Engineer: The target is a DUF1801 domain-containing protein from Flavobacteriia: MNPVEEYIERKPPEERPLWHHLRFLILESGEGITEGIKYGLPFFMHHKKIWIYLNPIKGGVDVSFMDGVQFEGVQHLLRVDGRKRVGSYRVHSVESIVHEELELLIEAAHEFKRNKS

The starting binder is a nanobody: QVQLQESGGGLVQAGGSLRLSCAASGRTDSTHRMGWFRQAPGTEREFVAAIGVYFGRTYYADSVKGRFTISIDKAKNTVYLQMNSLKPEDTAVYYCAAEVYQGGGFEVDYWGQGTQVTVSS

Structure prediction before any mutation:
């Protein structure tokens, strides 16, 4: 079992569907995406560079985009909380996700990597 | 719970085409992949094709690459399998499949009832 799967399986059973759903959305979004544990959290790398991580919050998960402050057209969807680079999208359940917003953010994250690297 | 309803199976001559449909209903908001498996008598169910529900990434078995095309209409929660250049060895019951979780491979959580495809020589 890979380390991200192990991390999620340690969560209470009722929380696991949200973690796996977010994990799968990110992994399915494109080519060259890998996953691992960094700083005790699930991280996703885009062609081996840190890209997105998942952070537990009370009652949910933050989907954190390493460069979210710089996303054009969609940065208003992100919580910045005084951070200079990271922007986060807060979700509480699979059923409450506004998938159109999360999909736009993930697409913006792909576009940022294509334009910046 | 997800319910899957296949349609579009039938009898077709070798070299012909057929399009299968699979309509999903119920709690489809957590479904990550949809796809098709097939089973001929006396064999194990084998993977045919899959598509990611959110980003449209496609996957094909080697035996069908270039002949079959999977697509999705997200608004209708319906997946299609366009089967071209059909061969007698494509004869099987085709099952729609849906995956809710992924741990690195396609793990089917829900199955349709199956639709028969018969390719005559």
């Amino acid at each position: 079992m890979n380390p991200v799967e192990e991390y999620i399986e340690r969560k209470p059973p009722e929380e696991r569907p949200l973690w796996h759903h977010l994990r799968f959305l990110i992994l399915e979004s494109g080519e060259g995406i890998t996953e691992g544990i960094k700083y005790g959290l699930p991280f996703f790398m885009h062609h081996k560079k840190i890209w997105i991580y998942l952070n537990p919050i009370k009652g949910g998960v933050d989907v954190s985009f390493m460069d979210g402050v710089q996303f054009e057209g969609v940065q208003h969807l992100l919580r910045v909380d005084g951070r200079k680079r990271v922007g986060s999208y807060r979700v509480h359940s699979v059923e409450s996700i506004v998938h159109e917003e999360l999909e736009l953010l993930i697409e913006a994250a792909h576009e940022f990597k294509r334009n910046k690297s | 719970q997800v319910q899957l309803q296949e349609s579009g199976g039938g009898l077709v001559q070798a070299g012909g085409s057929l399009r299968l449909s699979c309509a999903a209903s119920g709690r489809t908001d957590s479904t990550h992949r949809m796809g098709w498996f097939r089973q001929a008598p006396g064999t194990e169910r084998e993977f045919v094709a899959a598509i990611g529900v959110y980003f449209g990434r496609t996957y094909y078995a080697d035996s069908v690459k270039g002949r079959f095309t999977i697509s999705i209409d997200k608004a209708k929660n319906t997946v299609y399998l366009q089967m071209n250049s059909l061969k007698p060895e494509d004869t099987a019951v085709y099952y729609c499949a849906a995956e809710v979780y992924q741990g690195g491979g396609f793990e089917v959580d829900y199955w349709g009832q199956g639709t028969q495809v018969t390719v005559s020589s």

Where does it sit?

Analyst: On a mostly helical surface, spanning the target's H20 to G30 and a neighboring helix bearing H99, E103 and I106. Hydrophobic F24, L25 and I106 lie among histidines and glutamates. Numbering is sequential along each chain, with no antibody scheme. All structures and binding effects here are a model's predictions, not measurements.

Engineer: The first trial is Y54I, in the binder's CDR2. Does it bind more or less avidly?

Analyst: Less avidly, the prediction suggests. Y54 rests against the target's H21, L25, H99 and E103, while the variant has no reliable pose. Isoleucine is hydrophobic but shorter, and probably cannot span that patch as a ring does.

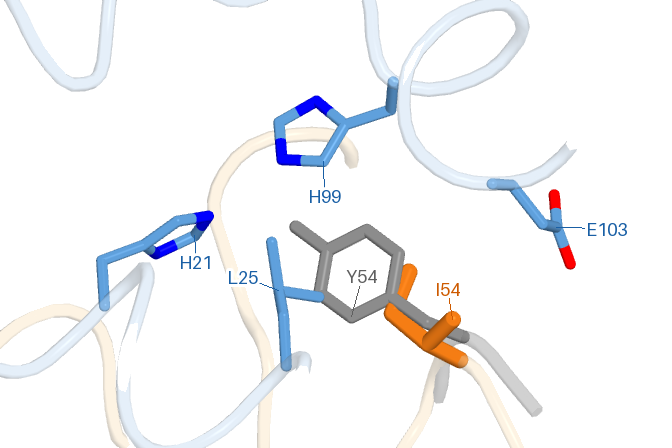
Y54I beside the target's H21, L25, H99 and E103, with the old side chain gray, the new one orange and target residues blue. Each close-up shows one of several predicted models, with close polar atoms joined by dashes; only those that persist from model to model count as bonds in the text.

Engineer: In which direction does R57N+Y59S+G103S push binding?

Analyst: Downward, as modelled. In CDR2, R57 forms a salt bridge with the target's E31 and a hydrogen bond to its G30 backbone, and Y59 hydrogen-bonds to its E28. The binder's G103, in CDR3, has no stable contact. The variant's placement is uncertain. Shorter side chains may fall short of those partners, but no single substitution can be blamed.

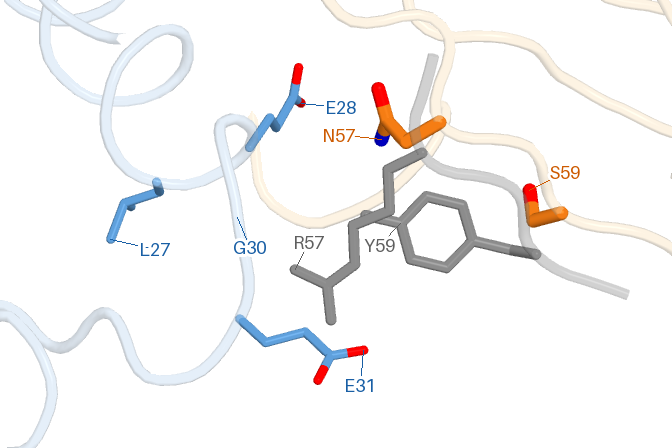
R57N and Y59S near the target's E28, G30 and E31.

Engineer: Would F55L, also in CDR2, bind any differently from the incumbent, our best design so far?

Analyst: Yes, more weakly by prediction. F55 lies across the target's L25, S29, E103, I106 and E107, touching both helices. With leucine, no dependable pose emerges, which suggests that hydrophobicity alone cannot replace the broad ring.

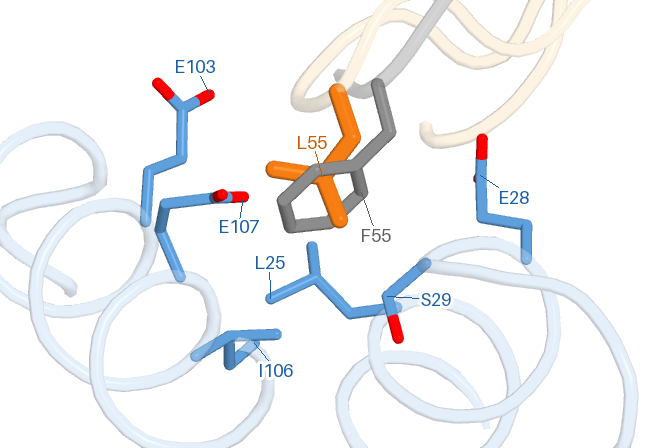
F55L among the target's L25, S29, E103, I106 and E107.

Engineer: After F55L+R57K+Y59F, is binding more or less avid?

Analyst: Less avid in the model, with no settled pose. Besides losing the ring at 55, the binder trades the arginine that engages the target's G30 and E31 for lysine, and drops the hydroxyl that bonds to its E28. F55L is unfavorable alone, so the cost of the other two is unclear.

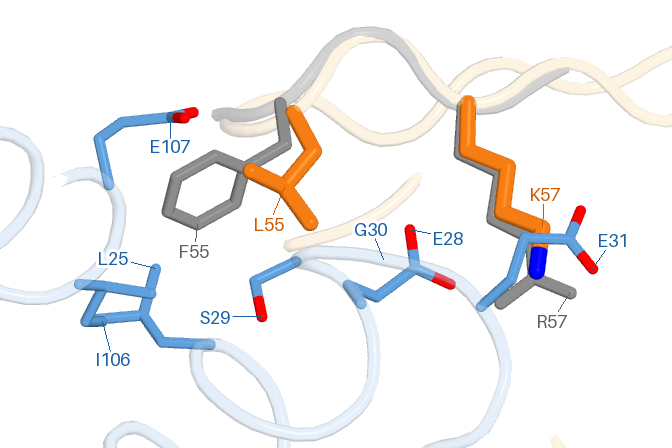
F55L and R57K, overlaid on the earlier design's pose, near the target's L25, G30, E31 and I106.

Engineer: Which way does R57F move binding?

Analyst: The prediction moves down, and the binder cannot be placed with confidence. Phenylalanine can offer neither a charge to the target's E31 nor a hydrogen bond to its G30 backbone. That edge of the site appears to suit a polar partner.

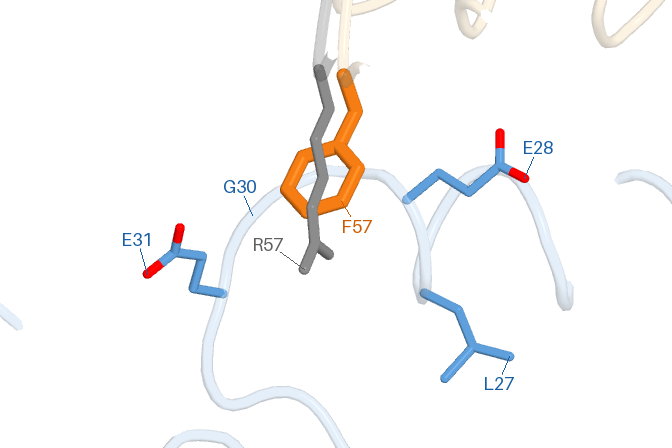
R57F near the target's L27, E28, G30 and E31.

Engineer: Would F55R make any difference?

Analyst: Yes, weaker binding is expected. Arginine could in principle pair with the target's E103 or E107, but no credible pose results. Its charge is presumably a poor exchange for a ring covering the target's L25 and I106.

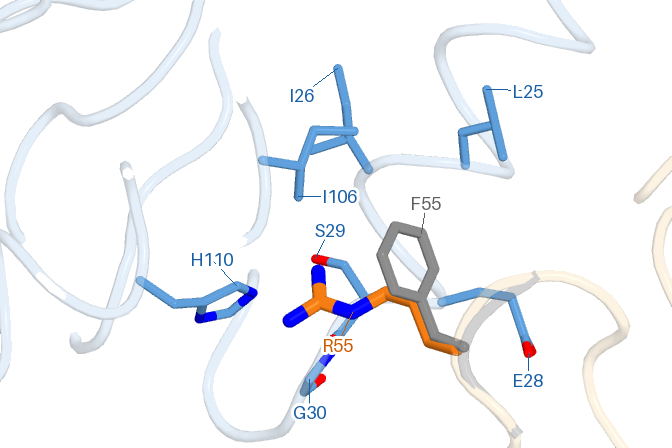
F55R, overlaid on the earlier design's pose, near the target's L25, E28, S29 and I106.

Engineer: With H32N, in CDR1, does the binder hold on more or less avidly?

Analyst: Apparently neither; predicted binding is about the same. H32 hydrogen-bonds to the target's H21 and presses against H21, F24 and L25. Asparagine keeps the bond and loses the packing, so the histidine ring seems dispensable. The incumbent stays.

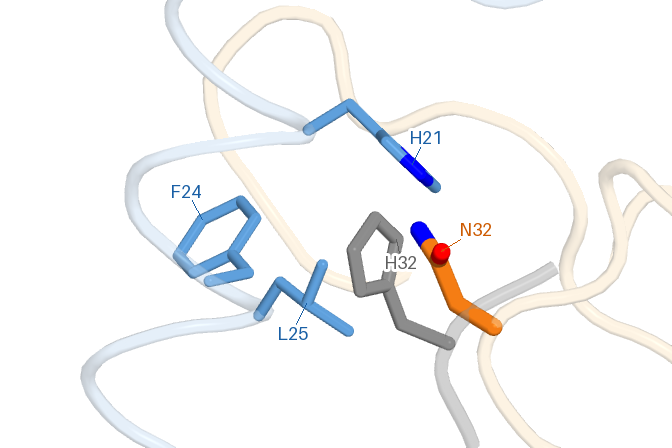
H32N beside the target's H21, F24 and L25.

Engineer: Where does F55N send binding?

Analyst: Downward, by the computation, with no trustworthy pose. A small polar amide probably leaves the target's L25 and I106 poorly covered, where phenylalanine shields them from water.

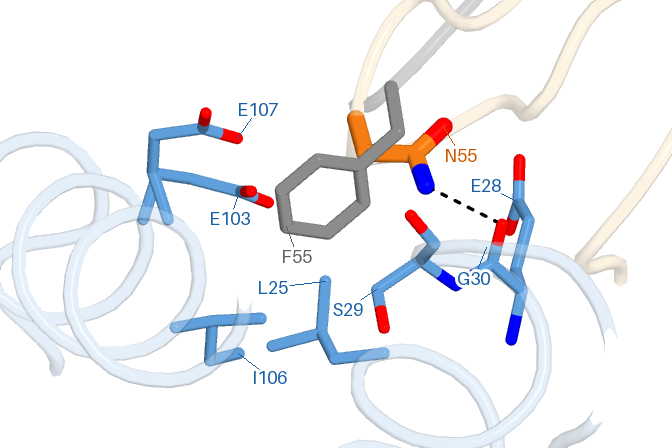
F55N near the target's L25, S29, E103 and I106.

Engineer: Would H32F+R33F+F55L bind differently from the incumbent?

Analyst: Yes, it is predicted to bind more weakly, and its position is unresolved. The substitutions remove H32's hydrogen bond donor for the target's H21, the salt bridge from CDR1's R33 to the target's E28, and the ring at 55. With F55L present, the two new phenylalanines cannot be judged separately. The starting design remains the incumbent.

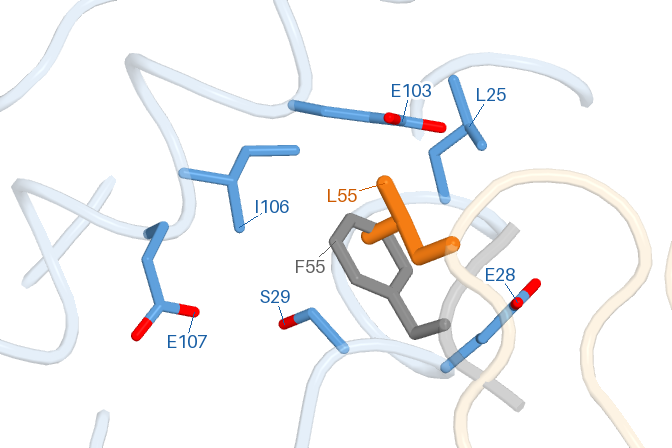
F55L, from the triple substitution, near the target's L25, S29, E103 and I106.

Engineer: After D29Q, in CDR1, is the grip more or less avid?

Analyst: Far more avid, the model suggests, and this becomes the incumbent. The binder's D29 only grazes the target's H21, V94, E95 and H99. Glutamine grazes the same residues plus I97, while the binder's H32 loses its packing with the target's L25. Those contacts hardly explain so large a gain. One plausible reason is the removal of a negative charge beside the target's E95.

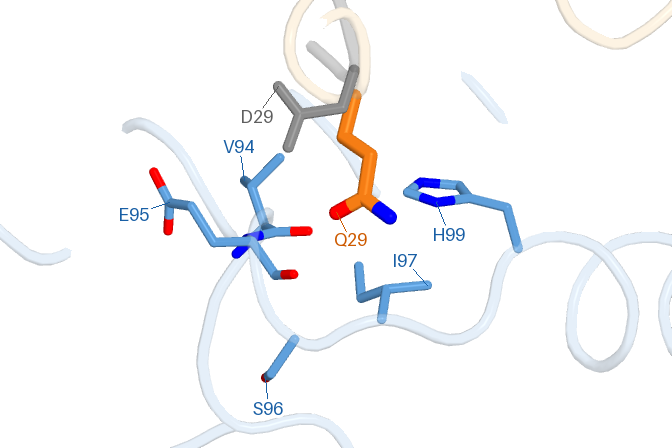
D29Q near the target's V94, E95, I97 and H99.

Engineer: On this new background, in which direction does F55L push binding?

Analyst: Steeply downward, as predicted. F55 still spans the target's L25, S29, E103, I106 and E107, and leucine again leaves the pose uncertain. The gain in CDR1 does not seem to compensate for losing the ring.

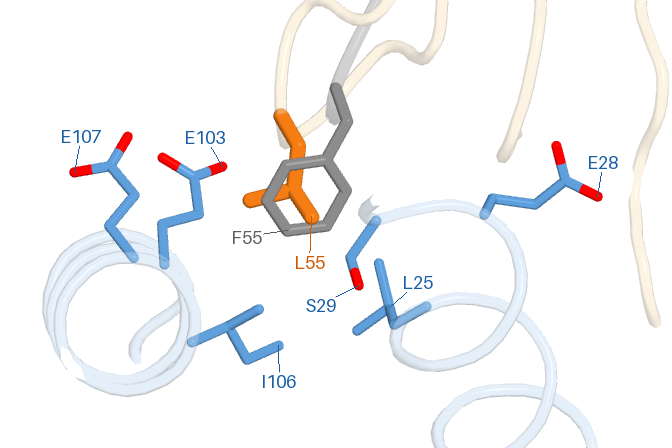
F55L beside the target's L25, E28, S29, E103 and I106.

Engineer: Would G103R, in CDR3, change how it binds?

Analyst: Yes, it is expected to bind more strongly, and it is carried forward. Glycine just brushes the target's H20. Arginine reaches the target's E5 and E9, lying against both and forming a salt bridge with E9. The binder's Y101 also gains packing against the target's R23. A long, positive side chain likely helps by extending the interface onto an acidic patch.

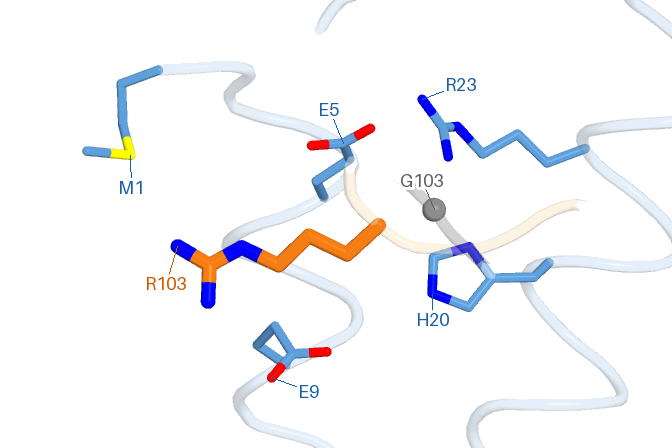
G103R near the target's E5, E9, H20 and R23.

Engineer: After H32L+Y101T+Q102G, across CDR1 and CDR3, does it bind more or less avidly?

Analyst: More avidly, going by the prediction, so all three join the incumbent. L32 gives up the hydrogen bond to the target's H21 but nestles against H21, F24 and L25, a largely hydrophobic patch suited to leucine. Y101 lies against the target's R23, F24 and L27, whereas threonine merely skims its H20. Position 102 makes only glancing contact either way.

Elsewhere, the binder's Q29 gains a hydrogen bond to the target's E95 backbone, R33 gains packing with its F24, and F55 with its E28. The binder's Y54 loses contact with the target's H21, and R103 its packing against E9. A slimmer CDR3 may let the binder settle differently, but no substitution can take the credit alone.

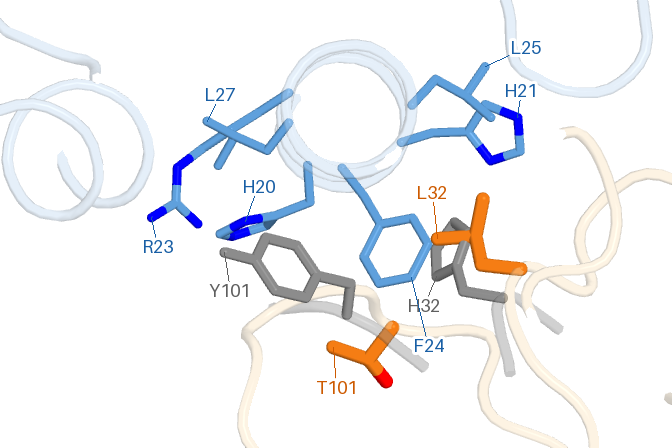
H32L and Y101T near the target's H20, H21, R23, F24, L25 and L27.

Engineer: Which way does F55V take binding?

Analyst: Down, in the model. Valine keeps contact with the target's E28 and S29 but loses L25, E103 and I106. It appears too short to bridge the helices, which fits the other replacements here: none offers phenylalanine's broad, nonpolar face.

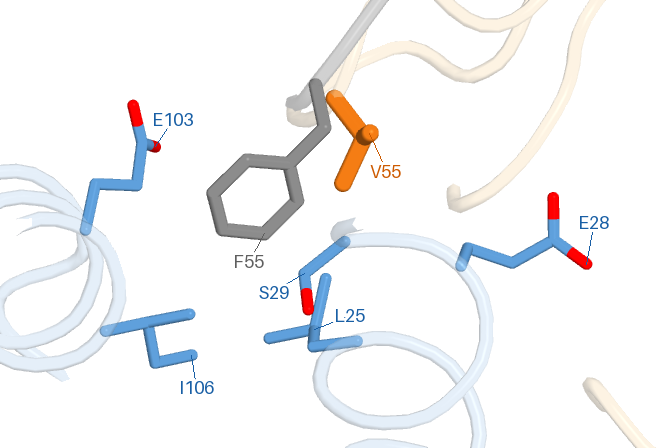
F55V near the target's L25, E28, S29, E103 and I106.

Engineer: Would R27K, in CDR1, bind any differently?

Analyst: No, essentially no differently as computed, and the incumbent keeps arginine. The binder's R27 forms a salt bridge with the target's E95, while lysine makes no lasting contact. That bridge seems to add little, perhaps because water competes for both charges.

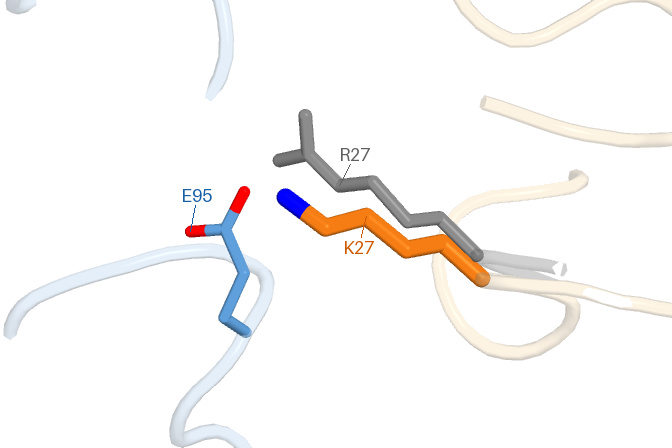
R27K near the target's E95.

Engineer: After R33K, is binding more or less avid?

Analyst: Less avid, by prediction, so R33 stays. Both side chains lean on the target's F24, and the variant even regains the hydrogen bond from the binder's R57 to the target's G30 backbone. The contacts do not account for the drop. Arginine's flat guanidinium group may simply suit the F24 ring better.

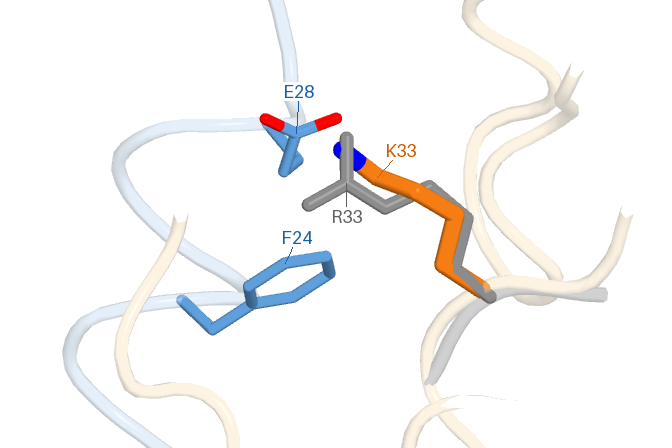
R33K beside the target's F24 and E28.

Engineer: Which design comes out best overall?

Analyst: The one carrying D29Q+H32L+Y101T+Q102G+G103R. It is predicted to bind far better than the start, with a confidently modelled interface. Its sequence is: QVQLQESGGGLVQAGGSLRLSCAASGRTQSTLRMGWFRQAPGTEREFVAAIGVYFGRTYYADSVKGRFTISIDKAKNTVYLQMNSLKPEDTAVYYCAAEVTGRGGFEVDYWGQGTQVTVSS

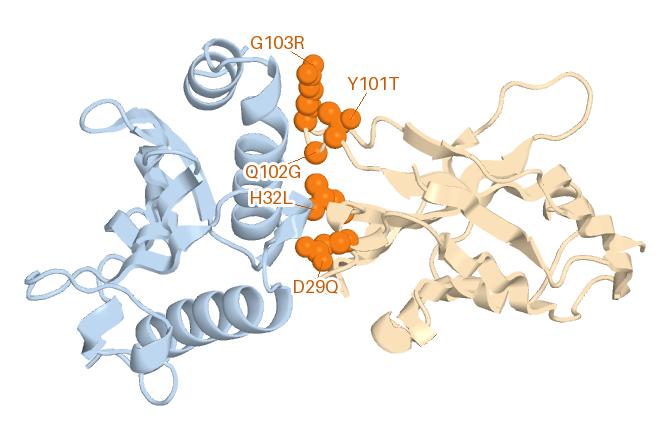
The final complex, with the target pale blue, the binder pale orange and side chains that differ from the start as orange spheres.

Engineer: What does this target want from a binder?

Analyst: The predictions favor aromatic rings at binder positions 54 and 55, covering the target's L25 and reaching H99, E103 and I106 on the neighboring helix. Beside them, they favor arginine at 33 against the target's F24. Leucine at 32 fits over the target's H21, F24 and L25, though it only appears together with the smaller residues at 101 and 102.

Around that core, they favor neutral or positive partners for the target's glutamates: glutamine at binder position 29 by E95, and arginine at 103 reaching E9. The final model also pairs the binder's Y59 with the target's E28 and framework K74 with the target's E103, though no trial isolates either. The binder's salt bridge from position 27 appears optional.

The predictions argue against aspartate at binder position 29, lysine at 33, isoleucine at 54 and, at least in the starting design, phenylalanine at 57. Most consistently, they argue against trading F55 for a smaller, polar or charged side chain.